# Covering a Helix, a Glycine-Rich Loop and a Strand on FeoA

## The surface under the binder

The target is ferrous iron transport protein A (FeoA) from Paenibacillus, and the surface covered here has three parts: one face of a helix, a glycine-containing loop, and a strand that runs into a basic corner. The binder is a 75-residue minibinder. All structures and outcomes below come from computation, and none has been measured.

Target sequence: MPEHISLLRIPMGQTVRLQSLASLHPSLRRRLTDMGIDEGSIIRLKKISLLGGPIVIECNGQLIGLRQNQVKQLEVVPTWT

Starting binder sequence: MKEAEKEFKKMSLEELKARYKEDAAEIDKIFDQGGDAIDFNPDAPDAELSRLARRLLEEMMLLEDMIKEREAEQQ

Here is the predicted structure of the unmutated complex.
Amino acid sequence: MPEHISLLRIPMGQTVRLQSLASLHPSLRRRLTDMGIDEGSIIRLKKISLLGGPIVIECNGQLIGLRQNQVKQLEVVPTWT
Amino acid sequence: MKEAEKEFKKMSLEELKARYKEDAAEIDKIFDQGGDAIDFNPDAPDAELSRLARRLLEEMMLLEDMIKEREAEQQ
Repeated sequence: MPEHISLLRIPMGQTVRLQSLASLHPSLRRRLTDMGIDEGSIIRLKKISLLGGPIVIECNGQLIGLRQNQVKQLEVVPTWT
Repeated sequence: MKEAEKEFKKMSLEELKARYKEDAAEIDKIFDQGGDAIDFNPDAPDAELSRLARRLLEEMMLLEDMIKEREAEQQ
């Protein structure tokens, strides 16, 4: 039943499962994989700017800043199914 | 953050927006150094750069809150 949604549309503080990294530029995809973030990772949206600034996610206890324009198409699945 | 909050309270809406854009440009430089992702972990290899990025982000979030508050008051 759960449908993927854009990371940028979930409420702050929600926990989601990363569905795929395929939409990311290869260099960013490699960077995230090196940090231990991959398909199936559980992430929490900690901060999001409504003015187009960076977002902050938490994964594996790490806080990671990302550019919104590079993760705009990133699709996630709610974890509360 | 006391100094930043005092400074921002004196600023006009347009000045707040300009400062936000300045901070965004600075943090973009840090993203360029970090492969488009910033590790905010205090144990990161470059803790000084991570600390700067955290401070910039905190300023940007404060500015955003104040901008939203000011815009709401103008309705």

On the target, the helix offers Ser27, Leu28, Arg31 and Met35. The loop runs from Ser49 to Pro54, with Leu50 and Leu51 exposed. The strand presents Leu63 to Leu66, followed by Arg67 and, nearby, Gln70. The binder answers with helix 2, the loop after it, and helix 3. In the starting model, binder Asp28, Asp32 and Asp36 form salt bridges with target Arg67, binder Phe31 lies over target Pro54 and Gly65, and binder Glu64 hydrogen-bonds at target Ser49 and Leu50. Each candidate below changes the incumbent, the best design so far, which at first is the starting design.

## Helices 2 and 3 across the loop and basic corner

The first candidate carries Asp28Leu/Asp36Tyr/Asn41Ala, one change in helix 2 and two in the following loop. The combination is predicted to be damaging, and the incumbent stays. Asp28 and Asp36 both pair with the target's Arg67, while Asn41 only brushes Gln62 and Leu63. The variant has no reliable modelled placement, so its new contacts are unknown. Leu28 cannot pair with an arginine, which may contribute, but the three changes are not separated.

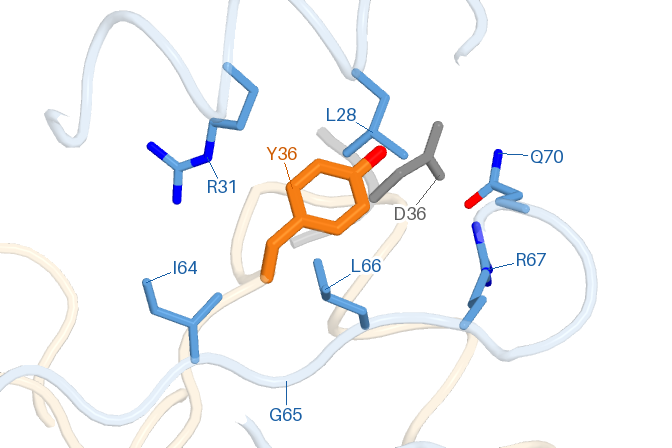
Asp36Tyr laid onto the earlier design's pose, with the old side chain gray, the new one orange, and target residues including Arg67 and Gln70 blue. Throughout, dashed lines are the polar contacts of just the one model drawn; only those that persist from model to model count as bonds in the text.

Next comes Phe31Tyr/Met60Ile/Lys68Glu, in helix 2 and twice in helix 3. The modelled interface deteriorates severely, so the starting design remains the incumbent. Phe31 had packed against the target's Pro54, Gly65, Leu66 and Arg67, and Met60 against Pro54; Lys68 lay loosely near Leu50. The new pose is too uncertain to read. Tyrosine's added hydroxyl may sit poorly in Phe31's largely apolar surroundings, though the other changes share the blame.

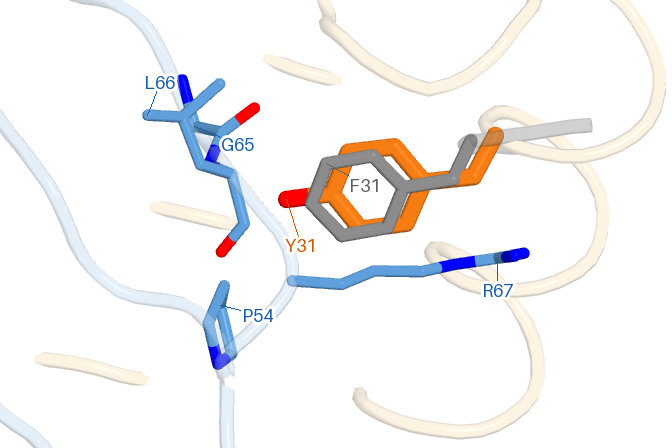
Phe31Tyr beside target Pro54, Gly65, Leu66 and Arg67.

Asp32Glu/Met61Phe pairs a helix 2 change with one in helix 3. It is predicted to be tolerated, with no real difference, and is not carried forward. Glu32 keeps the salt bridge to the target's Arg67, as expected when the charge is preserved. Phe61 packs on Lys47, Ile48 and Ser49, where Met61 made only slight contact, yet this extra contact brings no predicted gain.

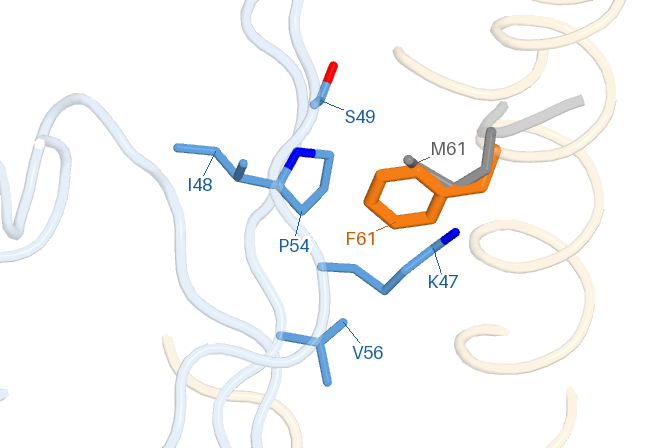
Met61Phe near target Lys47, Ile48, Ser49, Pro54 and Val56.

Another candidate combines Ala37Asp in the loop with Glu58Asp/Glu64Met in helix 3. It is predicted to be strongly damaging, and the incumbent is unchanged. Ala37's backbone had hydrogen-bonded to the target's Arg31, and Glu58 had touched Lys47 lightly. Glu64 had packed on Ser49, Leu50 and Leu51 while its side chain hydrogen-bonded to Ser49 and the backbone of Leu50. The variant's pose is not dependable, but methionine cannot replace those hydrogen bonds, a likely part of the loss.

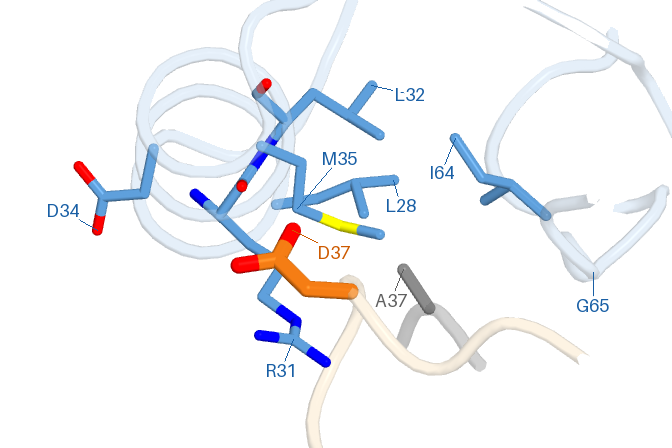
Ala37Asp laid onto the earlier design's pose, near target Leu28, Arg31, Met35 and Gly65.

## The binder loop along the strand

Ile38Tyr/Asn41His/Glu64Phe changes two loop positions and one in helix 3. The prediction is damaging, so the starting design stays in place. Ile38 shares a backbone-to-backbone hydrogen bond with the target's Gly65, and Asn41 grazes Gln62 and Leu63. No trustworthy pose shows what replaces these contacts. Phenylalanine, like methionine, lacks the polar group with which Glu64 engages Ser49 and Leu50, which may matter here too.

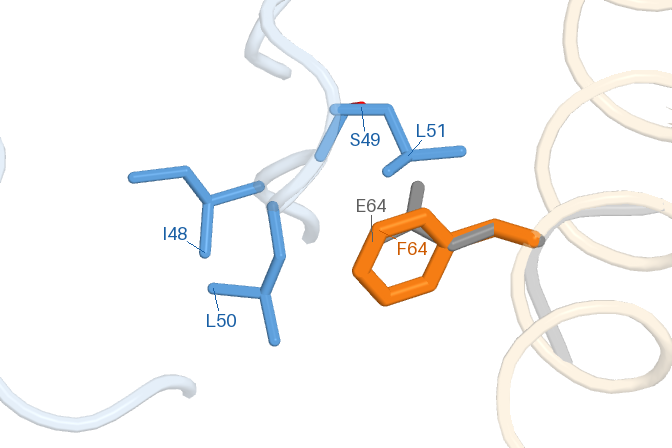
Glu64Phe laid onto the earlier design's pose, near target Ile48, Ser49, Leu50 and Leu51.

With Asp39Ala/Phe40Val, both in the loop, the modelled interface neither improves nor deteriorates appreciably; the incumbent is retained. Asp39 had packed on the target's Met35, which Ala39 merely grazes. Phe40 had spread over Val56, Leu63, Ile64 and Gly65, whereas the smaller Val40 packs only on Leu63. It does keep the backbone pairing with Leu63, which may help explain why the lost packing costs so little.

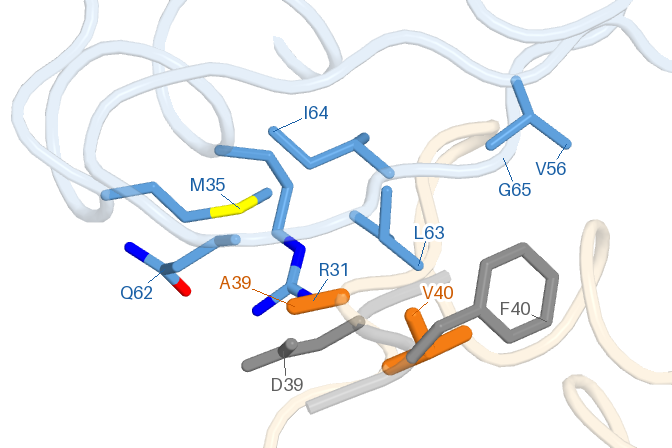
Asp39Ala and Phe40Val near target Met35, Val56, Leu63, Ile64 and Gly65.

Tyr20Phe/Ala24Asn/Asp36Gly alters two helix 2 positions and the loop. Together they are predicted to be advantageous, and this candidate becomes the incumbent. Phe20 still packs on the target's Leu51 but gives up Tyr20's hydrogen bond to Ser49. Asn24 lightly touches Gly52, Gly53 and Pro54, where Ala24 had no steady contact. Gly36 loses the salt bridge to Arg67 and the hydrogen bond to Gln70, though binder Asp28 and Asp32 still serve Arg67. Binder Ile67 now packs on Leu51. On balance, the contacts do not explain the gain.

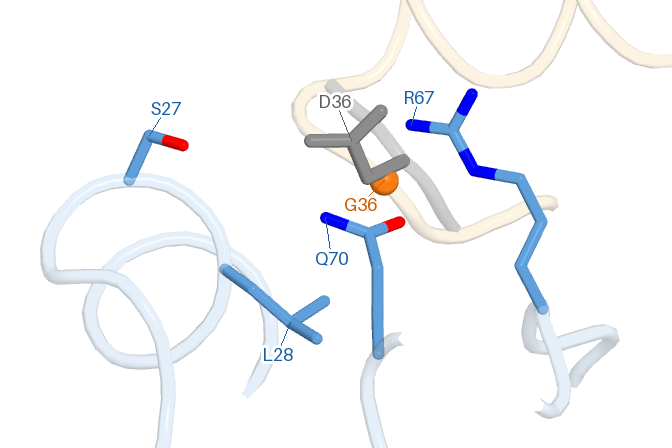
Asp36Gly near target Ser27, Leu28, Arg67 and Gln70.

On this new incumbent, Ile38Tyr returns in the loop, now with Ile67Met in helix 3. The pair is predicted to be damaging and is set aside. Tyr38 preserves the backbone pairing with the target's Gly65, Met67 still packs on Leu51, and binder Leu57 even gains packing on Val56. The listed contacts therefore leave the decline unexplained.

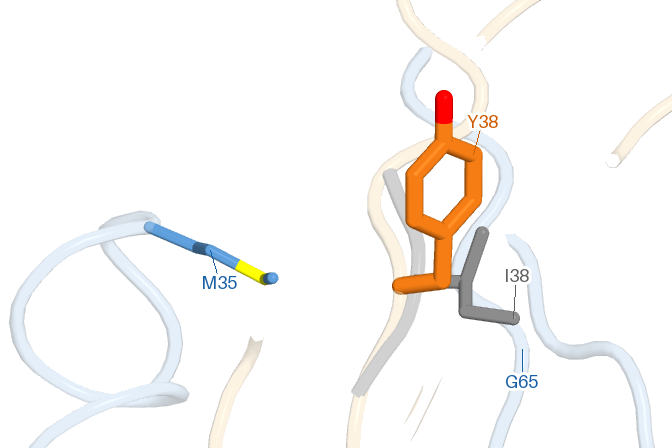
Ile38Tyr near target Met35 and Gly65.

## The turn after helix 2 and the far end of helix 3

Asp28Glu/Gly35Asn/Lys68Leu touches helix 2, the turn and helix 3. The modelled interface improves, and all three changes enter the incumbent. Glu28 retains both the packing and the salt bridge at the target's Arg67. Asn35 packs on Ser27, which Gly35 had only brushed, and Leu68 packs on Leu50, where Lys68 made slight contact. An apolar side chain plausibly suits Leu50 better than a charged one, but the benefit belongs to the set. Ala37's backbone also regains its hydrogen bond to Arg31.

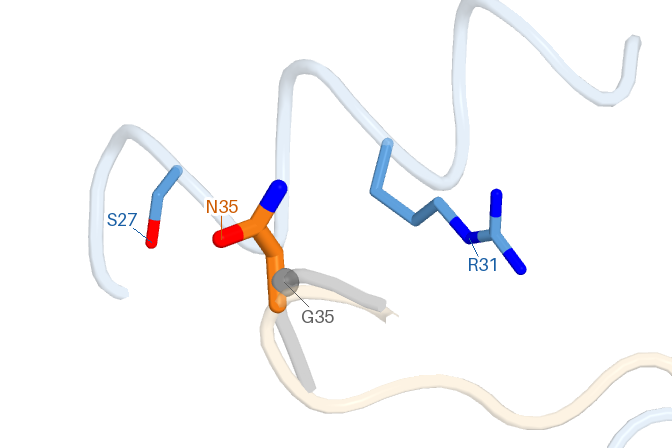
Gly35Asn near target Ser27 and Arg31.

Phe20Tyr/Asn24Leu/Gly36Asp then revisits two positions in helix 2 and one in the loop. It is predicted to be strongly damaging, so the incumbent holds. Yet Tyr20 hydrogen-bonds to the target's Ser49 and the backbone of Gly53 while still packing on Leu51, and Asp36 recovers its salt bridge to Arg67 and packs on Leu28 and Gln70. Leu24 makes only faint contact with Gly52 and Gly53. More contacts accompany a worse prediction, and nothing listed says why.

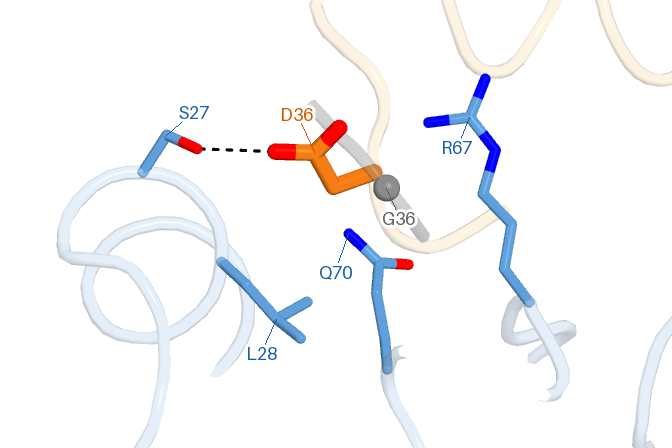
Gly36Asp near target Ser27, Leu28, Arg67 and Gln70.

For Asn24Thr/Glu64Arg/Leu68Arg, in helix 2 and twice in helix 3, the prediction is again heavily damaging; the incumbent does not change. Thr24 has no steady contact. Arg64 still packs on the target's Leu50 and Leu51 but loses Glu64's hydrogen bonds, and Arg68 barely reaches Leu50, where Leu68 had packed. Binder Ala37 and Ile67 also lose their contacts with Arg31 and Leu51. Placing a charge opposite apolar Leu50 is a plausible part of the problem.

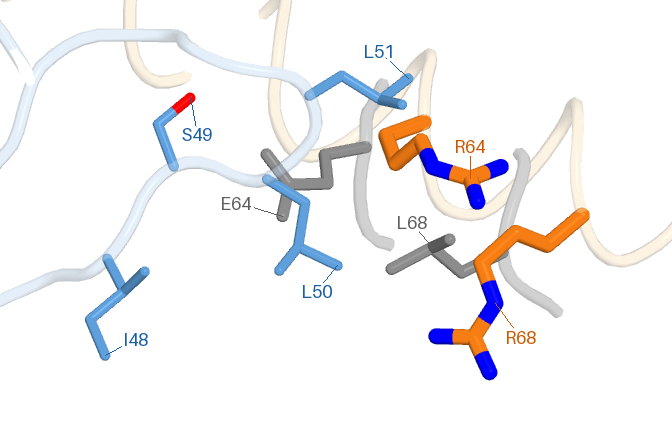
Glu64Arg and Leu68Arg near target Ile48, Ser49, Leu50 and Leu51.

The following candidate has Phe20Tyr/Phe40Trp/Glu64Tyr, in helix 2, the loop and helix 3. The modelled interface deteriorates sharply, and the incumbent survives. Trp40 reproduces Phe40's packing and its backbone pairing with the target's Leu63. Tyr20, however, has no steady contact, and Tyr64 packs on Leu50 and Leu51 without Glu64's hydrogen bonds. Their absence is a reasonable suspect, as binder Ile67 also leaves Leu51.

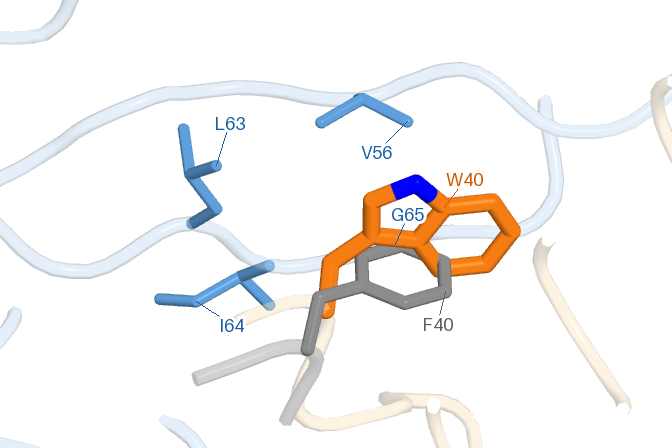
Phe40Trp near target Val56, Leu63, Ile64 and Gly65.

Asn35Gly/Gly36Asp/Leu68Lys covers the turn and the end of helix 3. The set is predicted to be damaging, and the incumbent stays. Asp36 regains the salt bridge to the target's Arg67 and a hydrogen bond to Gln70. Gly35, with no side chain to offer, loses the packing on Ser27, which may contribute. Lys68 still packs on Leu50, so its share is unclear.

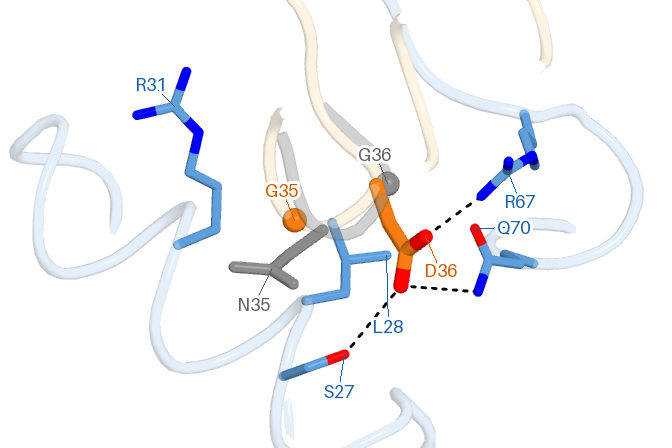
Asn35Gly and Gly36Asp near target Ser27, Leu28, Arg31, Arg67 and Gln70.

## The middle of the loop and its helix 3 neighbour

In Gly36Ala/Ile38Met/Leu57Ile, two loop changes join one in helix 3. They are predicted to be strongly damaging together, leaving the incumbent as it was. Ala36 packs on the target's Leu28, Met38 keeps the backbone pairing with Gly65, and Ile57 packs on both Pro54 and Val56, where Leu57 packed only on Val56. Meanwhile, Gly34's backbone loses its hydrogen bond to Arg31, and Asn35 leaves Ser27. These losses may matter, but no single change can be held responsible.

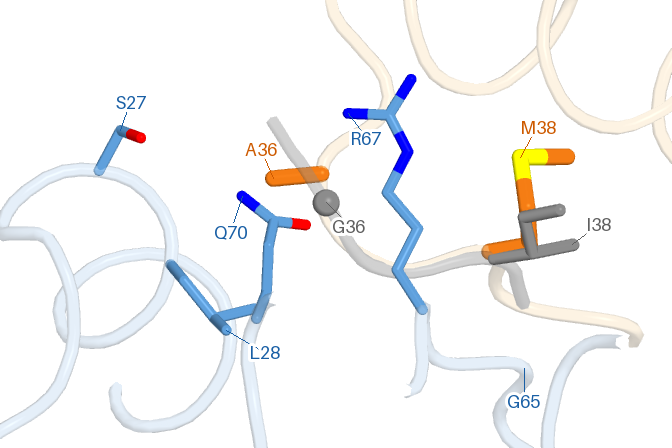
Gly36Ala and Ile38Met near target Ser27, Leu28, Gly65, Arg67 and Gln70.

Ala37Gly/Asp39Gly/Phe40Met changes three loop positions. The prediction is damaging, and the incumbent is kept. Gly37 no longer hydrogen-bonds to the target's Arg31, Gly39 gives up packing on Met35, and Met40 packs only on Leu63 without the backbone pairing there. That lost pairing may weigh more than the lost packing, since Val40 kept it and was tolerated. Glu64 and Leu68 also stop packing on Leu50.

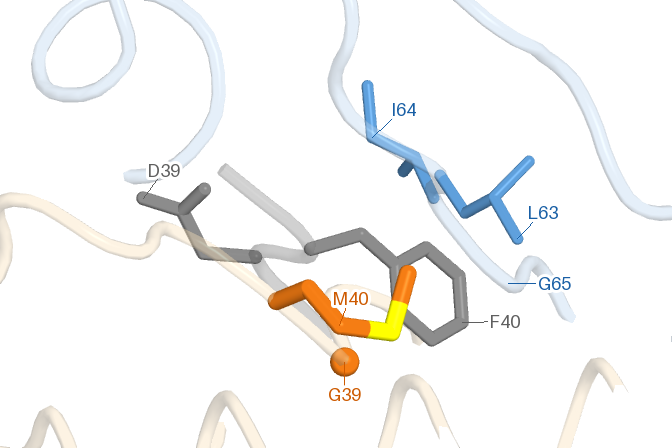
Asp39Gly and Phe40Met, with the old binder laid onto the new pose, near target Leu63, Ile64 and Gly65.

## The end of helix 2 and beyond

Gly34Thr/Met61Ile modifies the end of helix 2 and the middle of helix 3. It is predicted to be advantageous and becomes the incumbent. Thr34 maintains the backbone hydrogen bond to the target's Arg31. Ile61 only grazes Lys47, where Met61 had packed, and Leu68 no longer packs steadily on Leu50. The contacts offer no explanation for the improvement.

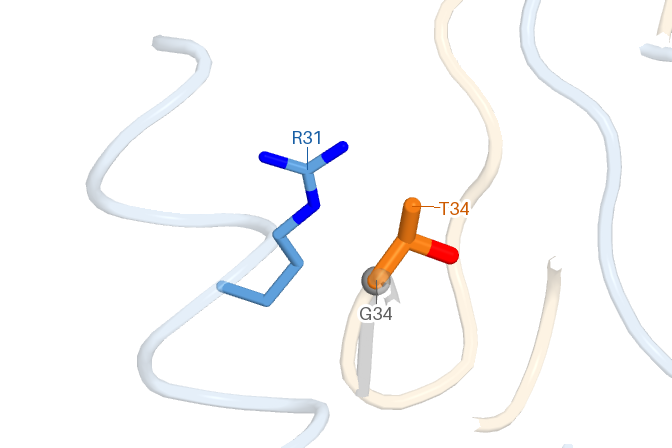
Gly34Thr near target Arg31.

Ile27Met/Ser50Ala, in helices 2 and 3, is predicted to be tolerated without a meaningful shift, so the incumbent stays. Ile27 has no steady contact in this incumbent, and Met27 just brushes the target's Pro54. Position 50 touches nothing before or after. Such sparse contact fits the neutral result.

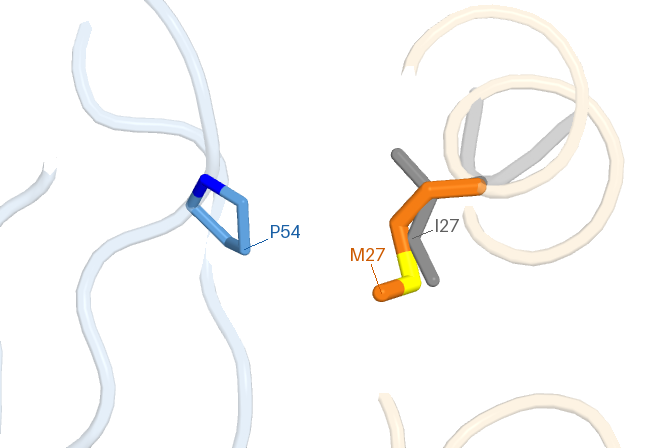
Ile27Met near target Pro54.

Glu22Lys/Ile27Met places two changes in helix 2. This too is predicted to be tolerated, at about the incumbent's level, and is not adopted. Position 22 has no steady target contact with either charge, and Met27 again makes only slight contact with Pro54.

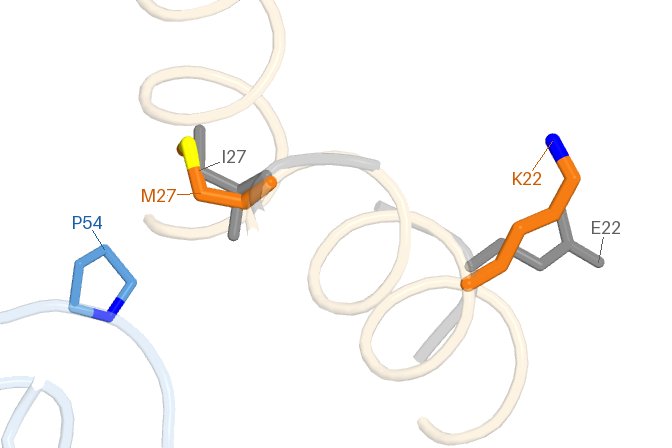
Glu22Lys and Ile27Met near target Pro54.

Glu7Arg/Glu26Ala/Ile30Val alters helix 1 and two helix 2 positions. The modelled interface holds steady, and the incumbent is unchanged. None of the three positions steadily contacts the target in either version, which is consistent with the small effect.

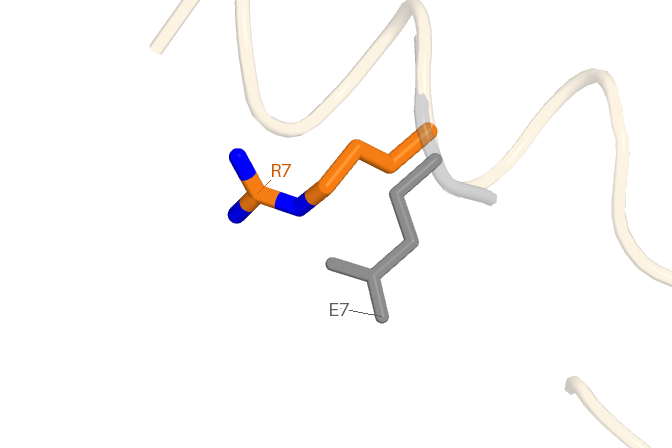
Glu7Arg, with no target residue close enough to be drawn.

## The finished interface

The best design overall is the Gly34Thr/Met61Ile candidate, which also carries the changes adopted earlier at positions 20, 24, 28, 35, 36 and 68. It is predicted to be far better than the starting design, with a confidently modelled interface.

Final binder sequence: MKEAEKEFKKMSLEELKARFKEDNAEIEKIFDQTNGAIDFNPDAPDAELSRLARRLLEEMILLEDMILEREAEQQ

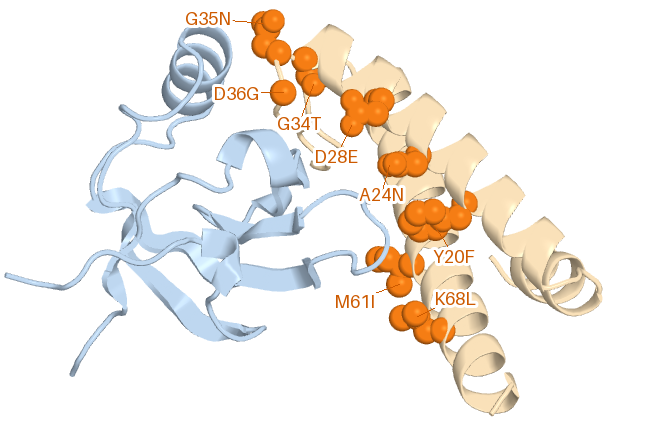
The whole final complex, with the target pale blue, the binder pale orange, and side chains that differ from the start shown as orange spheres.

## What this target wants from a binder

The predictions favor acids at binder positions 28 and 32, facing the target's Arg67; aspartate and glutamate both keep the salt bridge. A third acid, at 36, is not favored: glycine arrived in an improving set, and every set that replaced it was damaging, though never in isolation.

Against the target's Ser49–Leu51 loop, they favor glutamate at 64, which combines hydrogen bonds with packing. Methionine, phenylalanine, arginine and tyrosine there all belonged to damaging sets. Nearby, phenylalanine at 20 and leucine at 68 offer apolar surfaces to Leu51 and Leu50; returning to tyrosine at 20, or to a charged residue at 68, coincided with decline. Phenylalanine at 31 suits the surroundings of Pro54 and Gly65, though only one alternative was tried.

Along the strand, backbone pairing matters at 38 and 40. Position 40 tolerates valine, while isoleucine is the safer choice at 38, where tyrosine and methionine kept the pairing but came in damaging sets. Near Arg31, threonine at 34, asparagine at 35 and alanine at 37 are favored, with the credit shared among changes. Positions without steady contact, such as 7, 22, 26, 30 and 50, appear permissive. Above all, adding contacts is no guarantee of a better prediction.